The target was the divalent-cation tolerance protein CutA from Gimesia: MSIITTGHIFLKRPYEVANATALKQVLQEQGGELHGSSDERYWELIKHQLIITIKVQPITELLDQCQTELSLLGLAPDDVPEVITVEGLMESIDLCQSITDQLASSLAGVTGGAEHCH

The starting binder was a nanobody, numbered sequentially along its chain: QVQLVETGGGLVQPGGSLRLSCTASGFTFSDFPMNWVRQAPGKGLEWLSGITLLSRAAYYVDSVKGRFTISRDNAKNTLYLQMNSLQPDDTAVYFCARPKQRGLNSDPDMTYWGQGTQVTVSS

Computed backbone of the complex, before any changes:
Amino acid sequence: MSIITTGHIFLKRPYEVANATALKQVLQEQGGELHGSSDERYWELIKHQLIITIKVQPITELLDQCQTELSLLGLAPDDVPEVITVEGLMESIDLCQSITDQLASSLAGVTGGAEHCH
Amino acid sequence: QVQLVETGGGLVQPGGSLRLSCTASGFTFSDFPMNWVRQAPGKGLEWLSGITLLSRAAYYVDSVKGRFTISRDNAKNTLYLQMNSLQPDDTAVYFCARPKQRGLNSDPDMTYWGQGTQVTVSS
């Protein structure tokens, strides 16, 4: 059974320089140890011995997982080309939620904005 | 085409050691977290350990913690499992595993598998 907690942030624009810069800045400001993949679409943050993963994917890869959240937000998949997913084990649930909230707040101020469910 | 090839299995006496290797090709190895998984005869899959992109062990199942060490060499596209203090209950086929999508996932259907290497711990 899954012991993973997950948060989603729906980007209203393709993942590009402005929102990629904002994402990296939020992660760098967390402290701890941060490493990103070569395409900057997968990040590992290690803080307080907790491992948090942050990944950026086209919505088309996550339609089944995100249908309920999109419905609650009143969004169609065409409105949100990219999704940021913040994940960790259950002991990291508070850190995951904090990072999700900070990413959503920071990215709401970037061109096109972002949405998430609480 | 993702390929994972495990080597280093064999017959060992209780208390012995083995080092498993997994050579990866068909993808950018350093961009993916990796796992070791085993299946004992007639049993289900057991996710033993995972490793981050930064070569930090992400987890060990309690039954192997302190005895097994996961590591990787990104320059050689190779994942390792050092197994010490082996016991008969460690007898299994050992698989190298990569998630189809990067992240913390143990879904067998969302995993690329090697063909496995047999480890047998017996007198």
């Amino acid at each position: 059974m899954s012991i993973i907690t997950t948060g989603h942030i729906f980007l209203k624009r393709p993942y590009e320089v402005a929102n990629a810069t904002a994402l990296k800045q939020v992660l760098q400001e967390q402290g701890g140890e941060l490493h990103g993949s070569s395409d900057e679409r997968y990040w590992e943050l290690i803080k307080h011995q907790l491992i948090i993963t942050i990944k950026v994917q086209p919505i088309t890869e996550l339609l089944d997982q995100c249908q309920t959240e999109l419905s609650l937000l009143g969004l169609a998949p065409d409105d949100v080309p990219e999704v940021i997913t913040v994940e960790g084990l259950m002991e990291s649930i508070d850190l995951c939620q904090s990072i999700t909230d900070q990413l959503a707040s920071s990215l709401a101020g970037v061109t096109g904005g972002a949405e998430h469910c609480h | 085409q993702v390929q994972l090839v495990e080597t280093g299995g064999g017959l060992v006496q209780p208390g012995g050691s083995l080092r498993l290797s997994c050579t990866a090709s068909g993808f950018t190895f350093s961009d993916f977290p990796m796992n070791w998984v085993r299946q004992a005869p007639g049993k289900g899959l057991e996710w033993l350990s995972g490793i981050t992109l930064l070569s930090r062990a992400a987890y060990y199942v309690d039954s192997v913690k302190g005895r097994f060490t996961i590591s990787r060499d990104n320059a050689k596209n190779t994942l390792y499992l050092q197994m010490n203090s082996l016991q008969p209950d460690d007898t299994a086929v050992y698989f190298c595993a990569r998630p189809k999508q990067r992240g913390l996932n143990s879904d067998p259907d969302m995993t690329y598998w090697g063909q496995g290497t047999q480890v047998t711990v017996s007198s």

Nothing was measured in a laboratory; the structures and outcomes alike were computed predictions.

Pro33Tyr in the binder's CDR1 made no appreciable change in predicted binding. Proline had rested against target Tyr42, whereas tyrosine found no steady partner. The binder shifted, releasing its Asp31 from target Ser37 and Ser38, while its Thr52 gained a hydrogen bond to target Glu44 and its Leu54 reached target Gly36 and Tyr42. Gains and losses apparently cancelled, and the substitution was not kept.

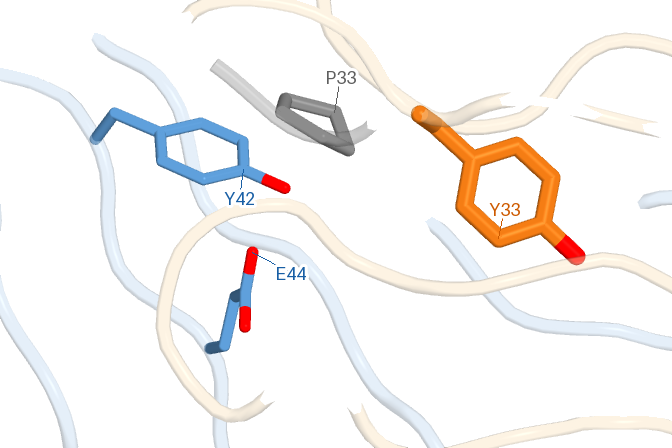
Pro33Tyr, with the old side chain in gray, the new one in orange, and target Tyr42 and Glu44 in blue. The close-ups each come from a single predicted structure, whose polar contacts are dashed; the discussion ignores those that don't recur across predictions.

The Gly103Thr and Leu104Val mutant, altered in CDR3, was predicted to bind less strongly than the starting design. Glycine had grazed target Tyr42, and leucine had lain against target Thr53. The mutant could not be placed reliably, so crowding at 103 and a shorter reach at 104 remained only possible explanations.

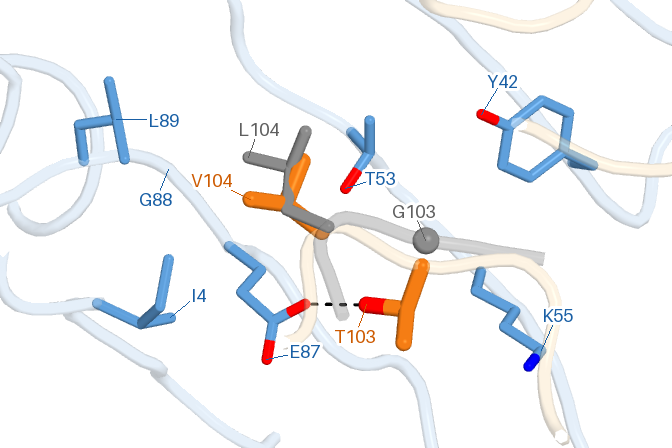
Gly103Thr and Leu104Val among target residues including Tyr42, Thr53 and Glu87.

In models of the complex, the Leu104Asn mutant bound less favorably than the starting design. Packing against target Thr53 gave way to a glancing contact with target Glu87. Asparagine is close to leucine in size but polar, which suggested that this patch of the target's strands preferred a hydrocarbon side chain.

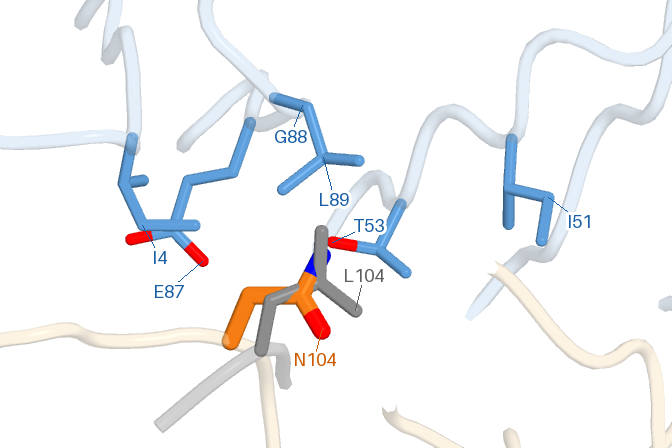
Leu104Asn with target Ile4, Ile51, Thr53, Glu87, Gly88 and Leu89.

Arg102Pro in CDR3 gave a worse predicted binder. Proline preserved the packing against target Tyr42 and the backbone hydrogen bond to target Lys55, but could not replace arginine's hydrogen bond to target Ser37 or its salt bridge with Asp39. Those losses, or the stiffness of proline, may have outweighed a new contact between binder Ala57 and target Ile51.

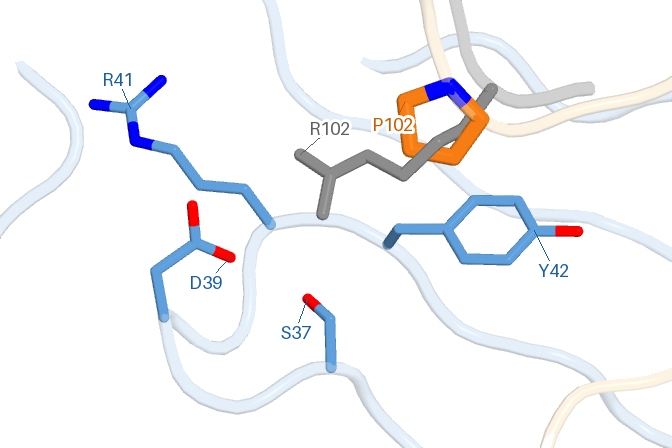
Arg102Pro with target Ser37, Asp39, Arg41 and Tyr42.

When Pro33Tyr and Arg102Ile were assessed together, computed binding was weaker than that of the starting design. Tyr33 had no steady contact, and Ile102 merely leaned on target Lys55, without arginine's polar bonds or its packing against target Tyr42. The binder shifted, detaching its Asp31, and new contacts such as binder Trp47 against target Ile3 evidently did not compensate.

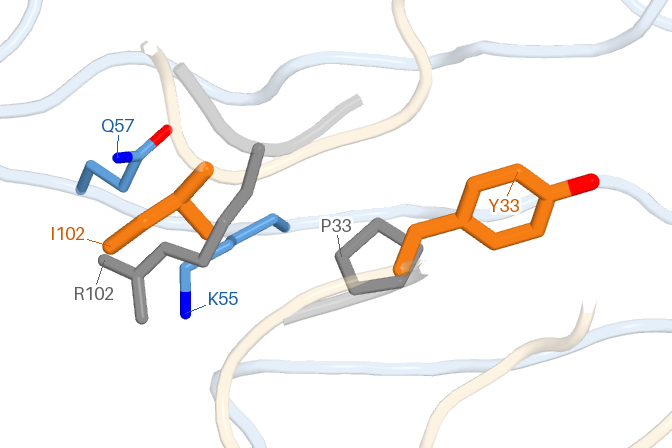
Arg102Ile and Pro33Tyr with target Lys55 and Gln57, the old binder laid onto the new pose.

Modelled with the target, the Leu53Asn and Gly103Phe mutant bound far less favorably than the starting design. Leu53, in CDR2, had nestled among target His35, Ser37, Tyr42 and Glu44, while Gly103 had just brushed that tyrosine. No dependable arrangement emerged to show whether polarity at 53 or bulk at 103 was responsible.

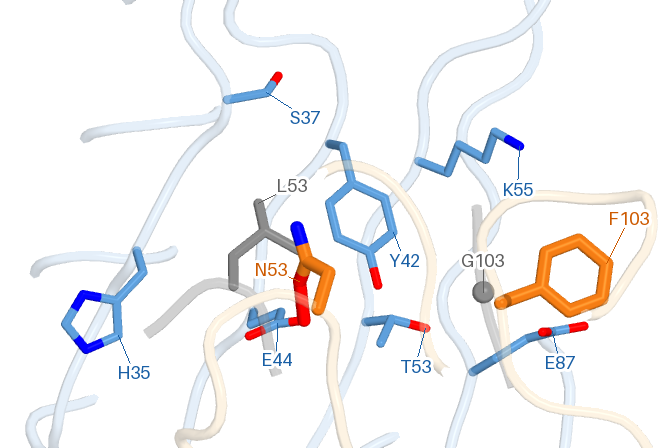
Leu53Asn and Gly103Phe among target residues including His35, Tyr42, Glu44 and Lys55.

Leu53Trp with Arg102Ser made a far worse predicted binder. A large indole replaced the leucine beside target His35 and Glu44, and a short hydroxyl side chain replaced the arginine that had reached target Asp39. Crowding and lost reach were both plausible, but the mutant's placement was too uncertain to read contacts from.

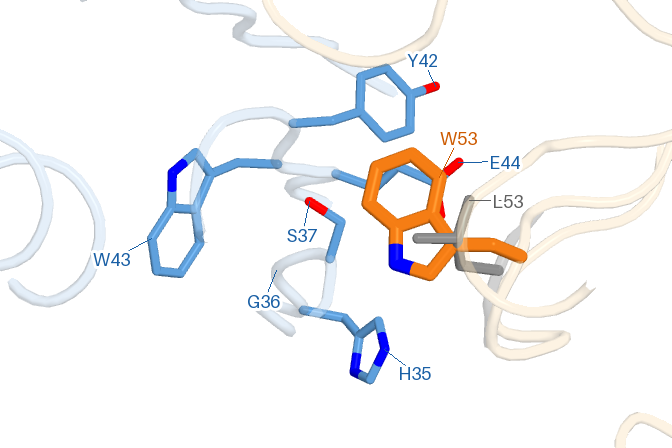
Leu53Trp laid onto the earlier design's pose, near target His35, Ser37, Tyr42 and Glu44.

The Thr52Leu and Arg102Leu mutant was predicted to bind far more strongly than the starting design, and became the best design so far. Leu52, in CDR2, met target Glu44 and Ile51 as threonine had, but offered more nonpolar surface. Leu102 retained the contact with target Tyr42 and the backbone bond to target Lys55, so arginine's side-chain bonds were dispensable in this setting.

The binder also shifted. Its Asp31 left target Ser37 and Ser38, while its Leu54 settled against target Gly36 and Tyr42 and made a backbone hydrogen bond to Glu44. A closer fit of CDR2 to the target's strands may have explained the gain, although neither substitution was tested alone.

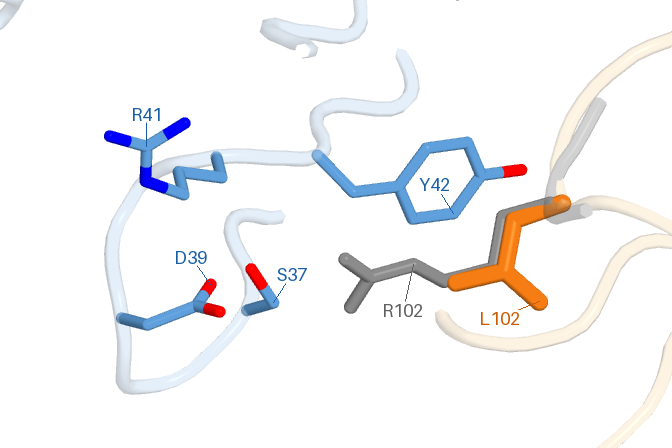
Arg102Leu with target Ser37, Asp39, Arg41 and Tyr42.

In the computed complex, the Arg56Gly mutant bound more favorably than the best design so far, and it was carried forward. This CDR2 arginine had originally paired with target Glu33, but by now it only skimmed target Glu44, as did the glycine. Binder Leu54 gained contact with target Ser37, while binder Leu104 lost a backbone bond to target Glu87. The contacts did not clearly explain the gain; glycine may have eased the turn of the loop.

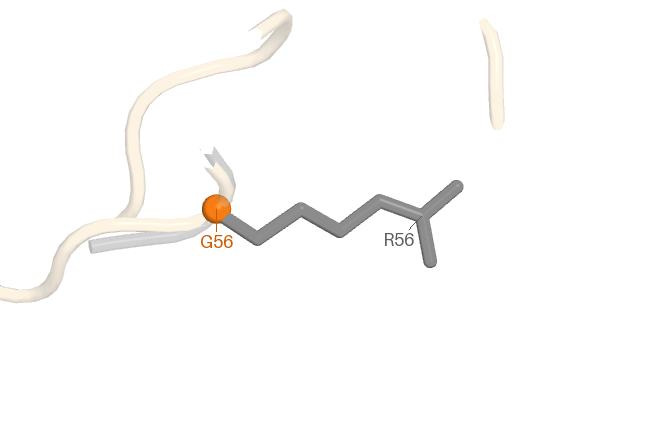
Arg56Gly, with no target residue close enough to be drawn.

Tyr59Leu with Leu104Gly produced a far worse predicted binder than the best design so far. At 59, in CDR2, leucine still touched target Ile51 but no longer reached Leu89. At 104, glycine gave up the packing against target Ile4, Glu87 and Gly88, and binder Gln101 also lost its hydrogen bond to target Lys55. Both substitutions removed packing surface, and either could have been costly.

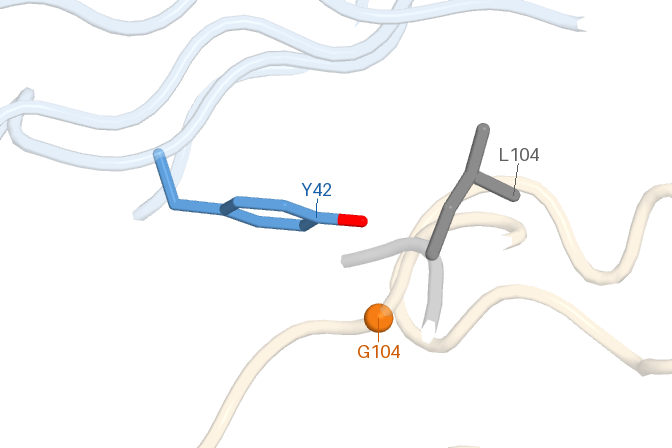
Leu104Gly with target Tyr42, the old binder laid onto the new pose.

For the Leu54Tyr and Gly56His mutant, predicted binding was weaker than for the best design so far. Tyr54 kept leucine's contacts with target Ser37, Tyr42 and Glu44 but lost His35 and Gly36, while His56 remained as peripheral as glycine. The flat ring may have fitted less well than branched leucine, or the loop may have missed glycine's flexibility.

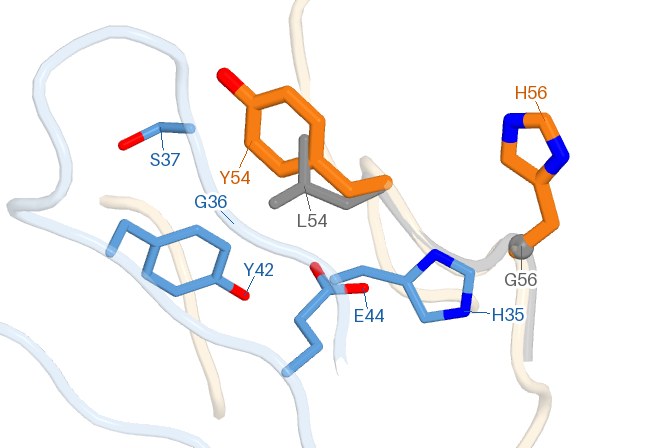
Leu54Tyr and Gly56His with target His35, Gly36, Ser37, Tyr42 and Glu44.

In models of the complex, the Ser55Gln and Asn105Met mutant bound far less favorably than the best design so far. Ser55, in CDR2, had touched target His35 and hydrogen-bonded to Glu44 through both backbone and hydroxyl. The longer glutamine only grazed target Glu33 and Ile46, and neighboring binder Leu54 came away from target Gly36, Ser37 and Tyr42. Met105, in CDR3, made fuller contact with target Ile4 than asparagine had, so the disturbance of CDR2 seemed the likelier cause.

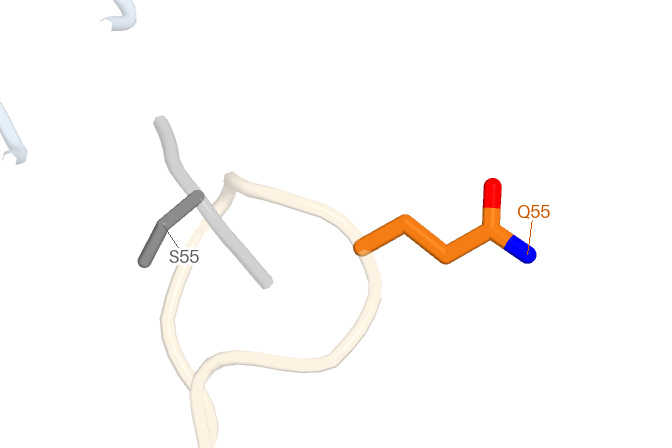
Ser55Gln, with the old binder laid onto the new pose and no target residue near enough to be drawn.

Leu54Val with Gly103Ser gave a worse predicted binder. The shorter valine held target His35, Tyr42 and Glu44 but lost Gly36 and Ser37. Serine exchanged glycine's backbone bond to target Tyr42 for a hydrogen bond to target Glu87, and binder Gln101 let go of target Lys55. New bonds to target Glu87, including one from binder Leu104, apparently did not repay these losses.

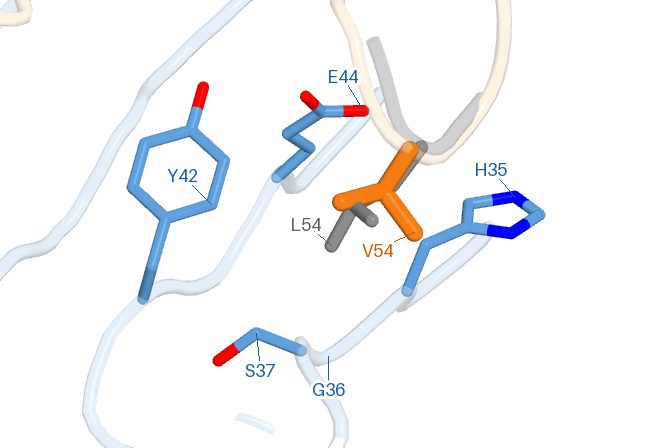
Leu54Val with target His35, Gly36, Ser37, Tyr42 and Glu44.

The Leu53Pro and Ser106Phe mutant was predicted to bind more strongly than the best design so far, and took its place. Pro53 lay only lightly against target Tyr42 and Glu44, without leucine's backbone bond to the latter. In CDR3, where serine had scarcely reached target Ile4, Phe106 rested on target Met1.

Binder framework residue Trp47 gained contacts with target Met1 and Ile3, and binder Ser55 packed against target Glu44, though binder Leu52 left target Ile51. Target Glu91 lost both a salt bridge with binder Lys65 and an unfavorable approach to binder Asp62. Nonpolar cover for the start of the target chain or a stiffer CDR2 could have helped, but the two were not separated.

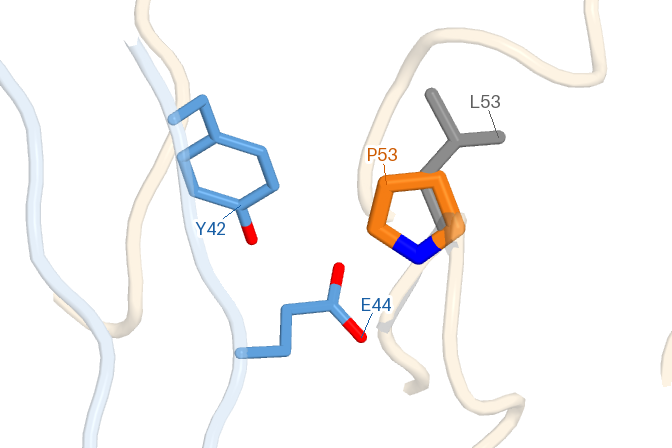
Leu53Pro with target Tyr42 and Glu44.

Modelled with the target, the Ser55Arg and Tyr59Val mutant bound far less favorably than the best design so far. Arginine retained only target His35, forfeiting serine's hydrogen bonds to Glu44 and its contact with Ile46. Val59 still met target Ile51 and Leu89, while binder Leu104 withdrew from target Ile4 and Ile51. The lost bonds pointed to position 55, without excluding a cost from the smaller residue at 59.

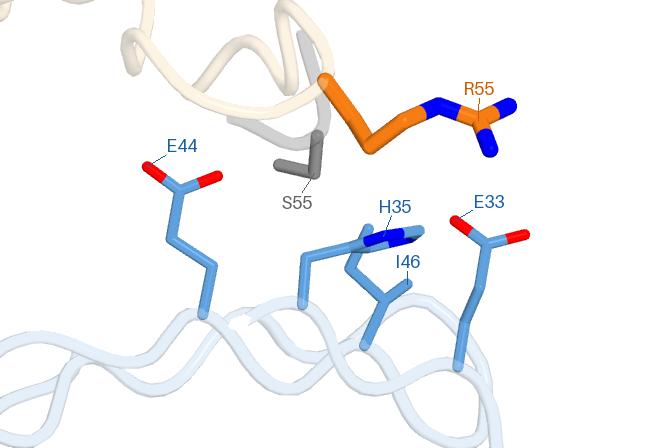
Ser55Arg with target Glu33, His35, Glu44 and Ile46.

Ser55Gly alone made a far worse predicted binder. Serine had fitted among target His35, Glu44 and Ile46, and without it no trustworthy binding geometry was found. This substitution isolated the importance of position 55, probably reflecting the hydroxyl's bond to the target carboxylate, though a looser backbone may also have contributed.

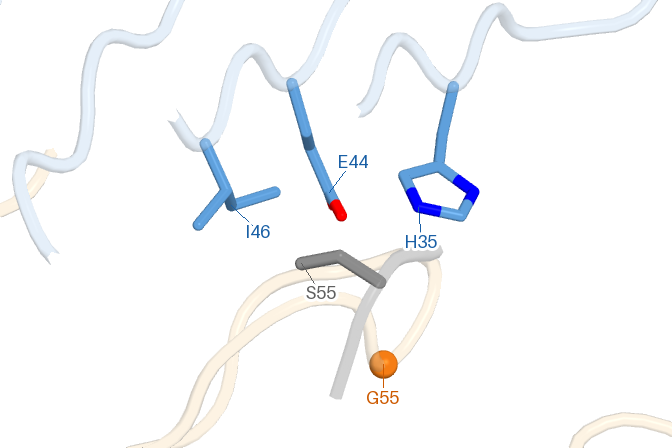
Ser55Gly with target His35, Glu44 and Ile46.

When Leu52Asp was assessed, computed binding was far weaker than that of the best design so far. Leucine had lain against target Glu44 and Thr53, whereas the mutant could not be positioned with confidence. Aspartate would have removed nonpolar surface and brought a negative charge beside the very glutamate on which CDR2 was anchored, a likely source of repulsion.

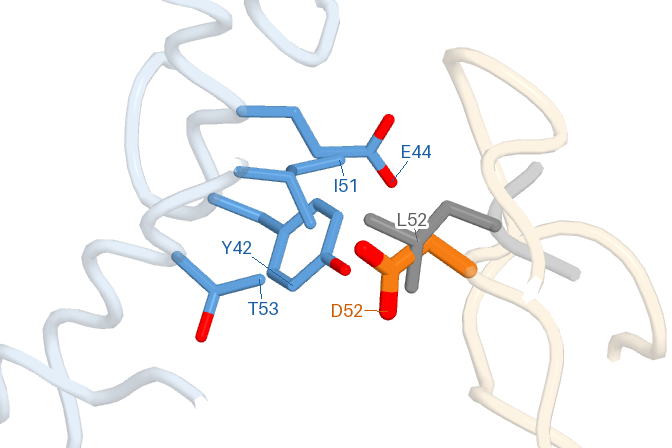
Leu52Asp with target Tyr42, Glu44, Ile51 and Thr53.

In the computed complex, the Ala57Tyr and Leu102His mutant bound about as favorably as the best design so far, and it was not kept. Tyr57, in CDR2, preserved alanine's contacts with target Ile46 and Ile51 and added a hydrogen bond to the backbone of target Gln49. His102 engaged target Tyr42 and Lys55 as leucine had. Losses elsewhere, including binder Phe106 against target Met1, may have offset the added bond.

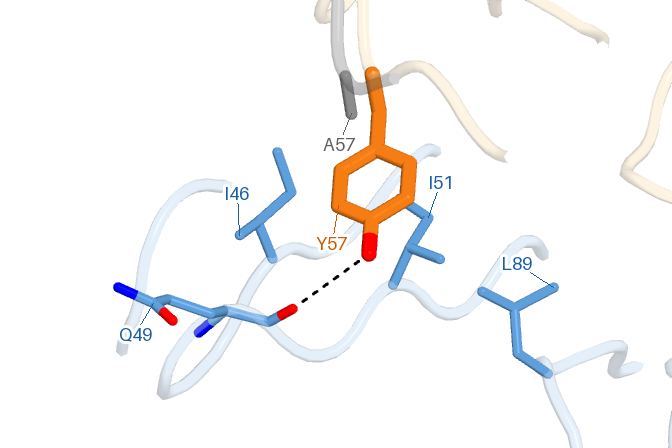
Ala57Tyr with target Ile46, Gln49, Ile51 and Leu89.

The best design overall carried Thr52Leu, Leu53Pro, Arg56Gly, Arg102Leu and Ser106Phe. Its interface was modelled with confidence, and it was predicted to bind far better than the starting design.

Its sequence was: QVQLVETGGGLVQPGGSLRLSCTASGFTFSDFPMNWVRQAPGKGLEWLSGILPLSGAAYYVDSVKGRFTISRDNAKNTLYLQMNSLQPDDTAVYFCARPKQLGLNFDPDMTYWGQGTQVTVSS

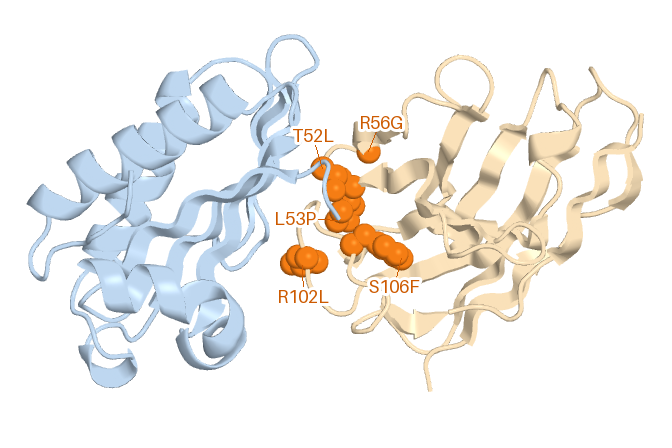
The whole final complex, with the target in pale blue, the binder in pale orange, and side chains that differ from the start as orange spheres.

Against CutA, the predictions favored a CDR2 fitted closely around target Glu44. That meant a nonpolar leucine at binder position 52, a leucine at 54 spanning target His35, Gly36, Ser37 and Tyr42, and a small serine at 55 bonding to the glutamate through backbone and hydroxyl. Every mutant that replaced this serine fared far worse. Glycine was preferred at 56 despite minimal contact, while binder Ala57 and Tyr59 covered the hydrophobic patch of target Ile46, Ile51 and Leu89.

In CDR3, the predictions favored keeping Gly103 and a hydrophobic Leu104 against target Ile4, Ile51 and Thr53. Binder position 102 accommodated leucine or, alongside Tyr57, histidine, each lying against target Tyr42 with a backbone bond to Lys55. At the edge, binder Trp47, Asn105 and Phe106 engaged the start of the target chain, although the benefit of Phe106 was seen only together with Pro53.

The models disfavored negative charge at binder position 52, loss of the serine at 55, proline in place of arginine at 102, and polar asparagine at 104. Paired substitutions also cautioned, less conclusively, against asparagine or tryptophan at 53, resizing Leu54, enlarging Gly103, and shrinking Tyr59 or Leu104. Overall, they favored close nonpolar packing around a few well-placed hydrogen bonds, and the best design retained none of the starting salt bridges.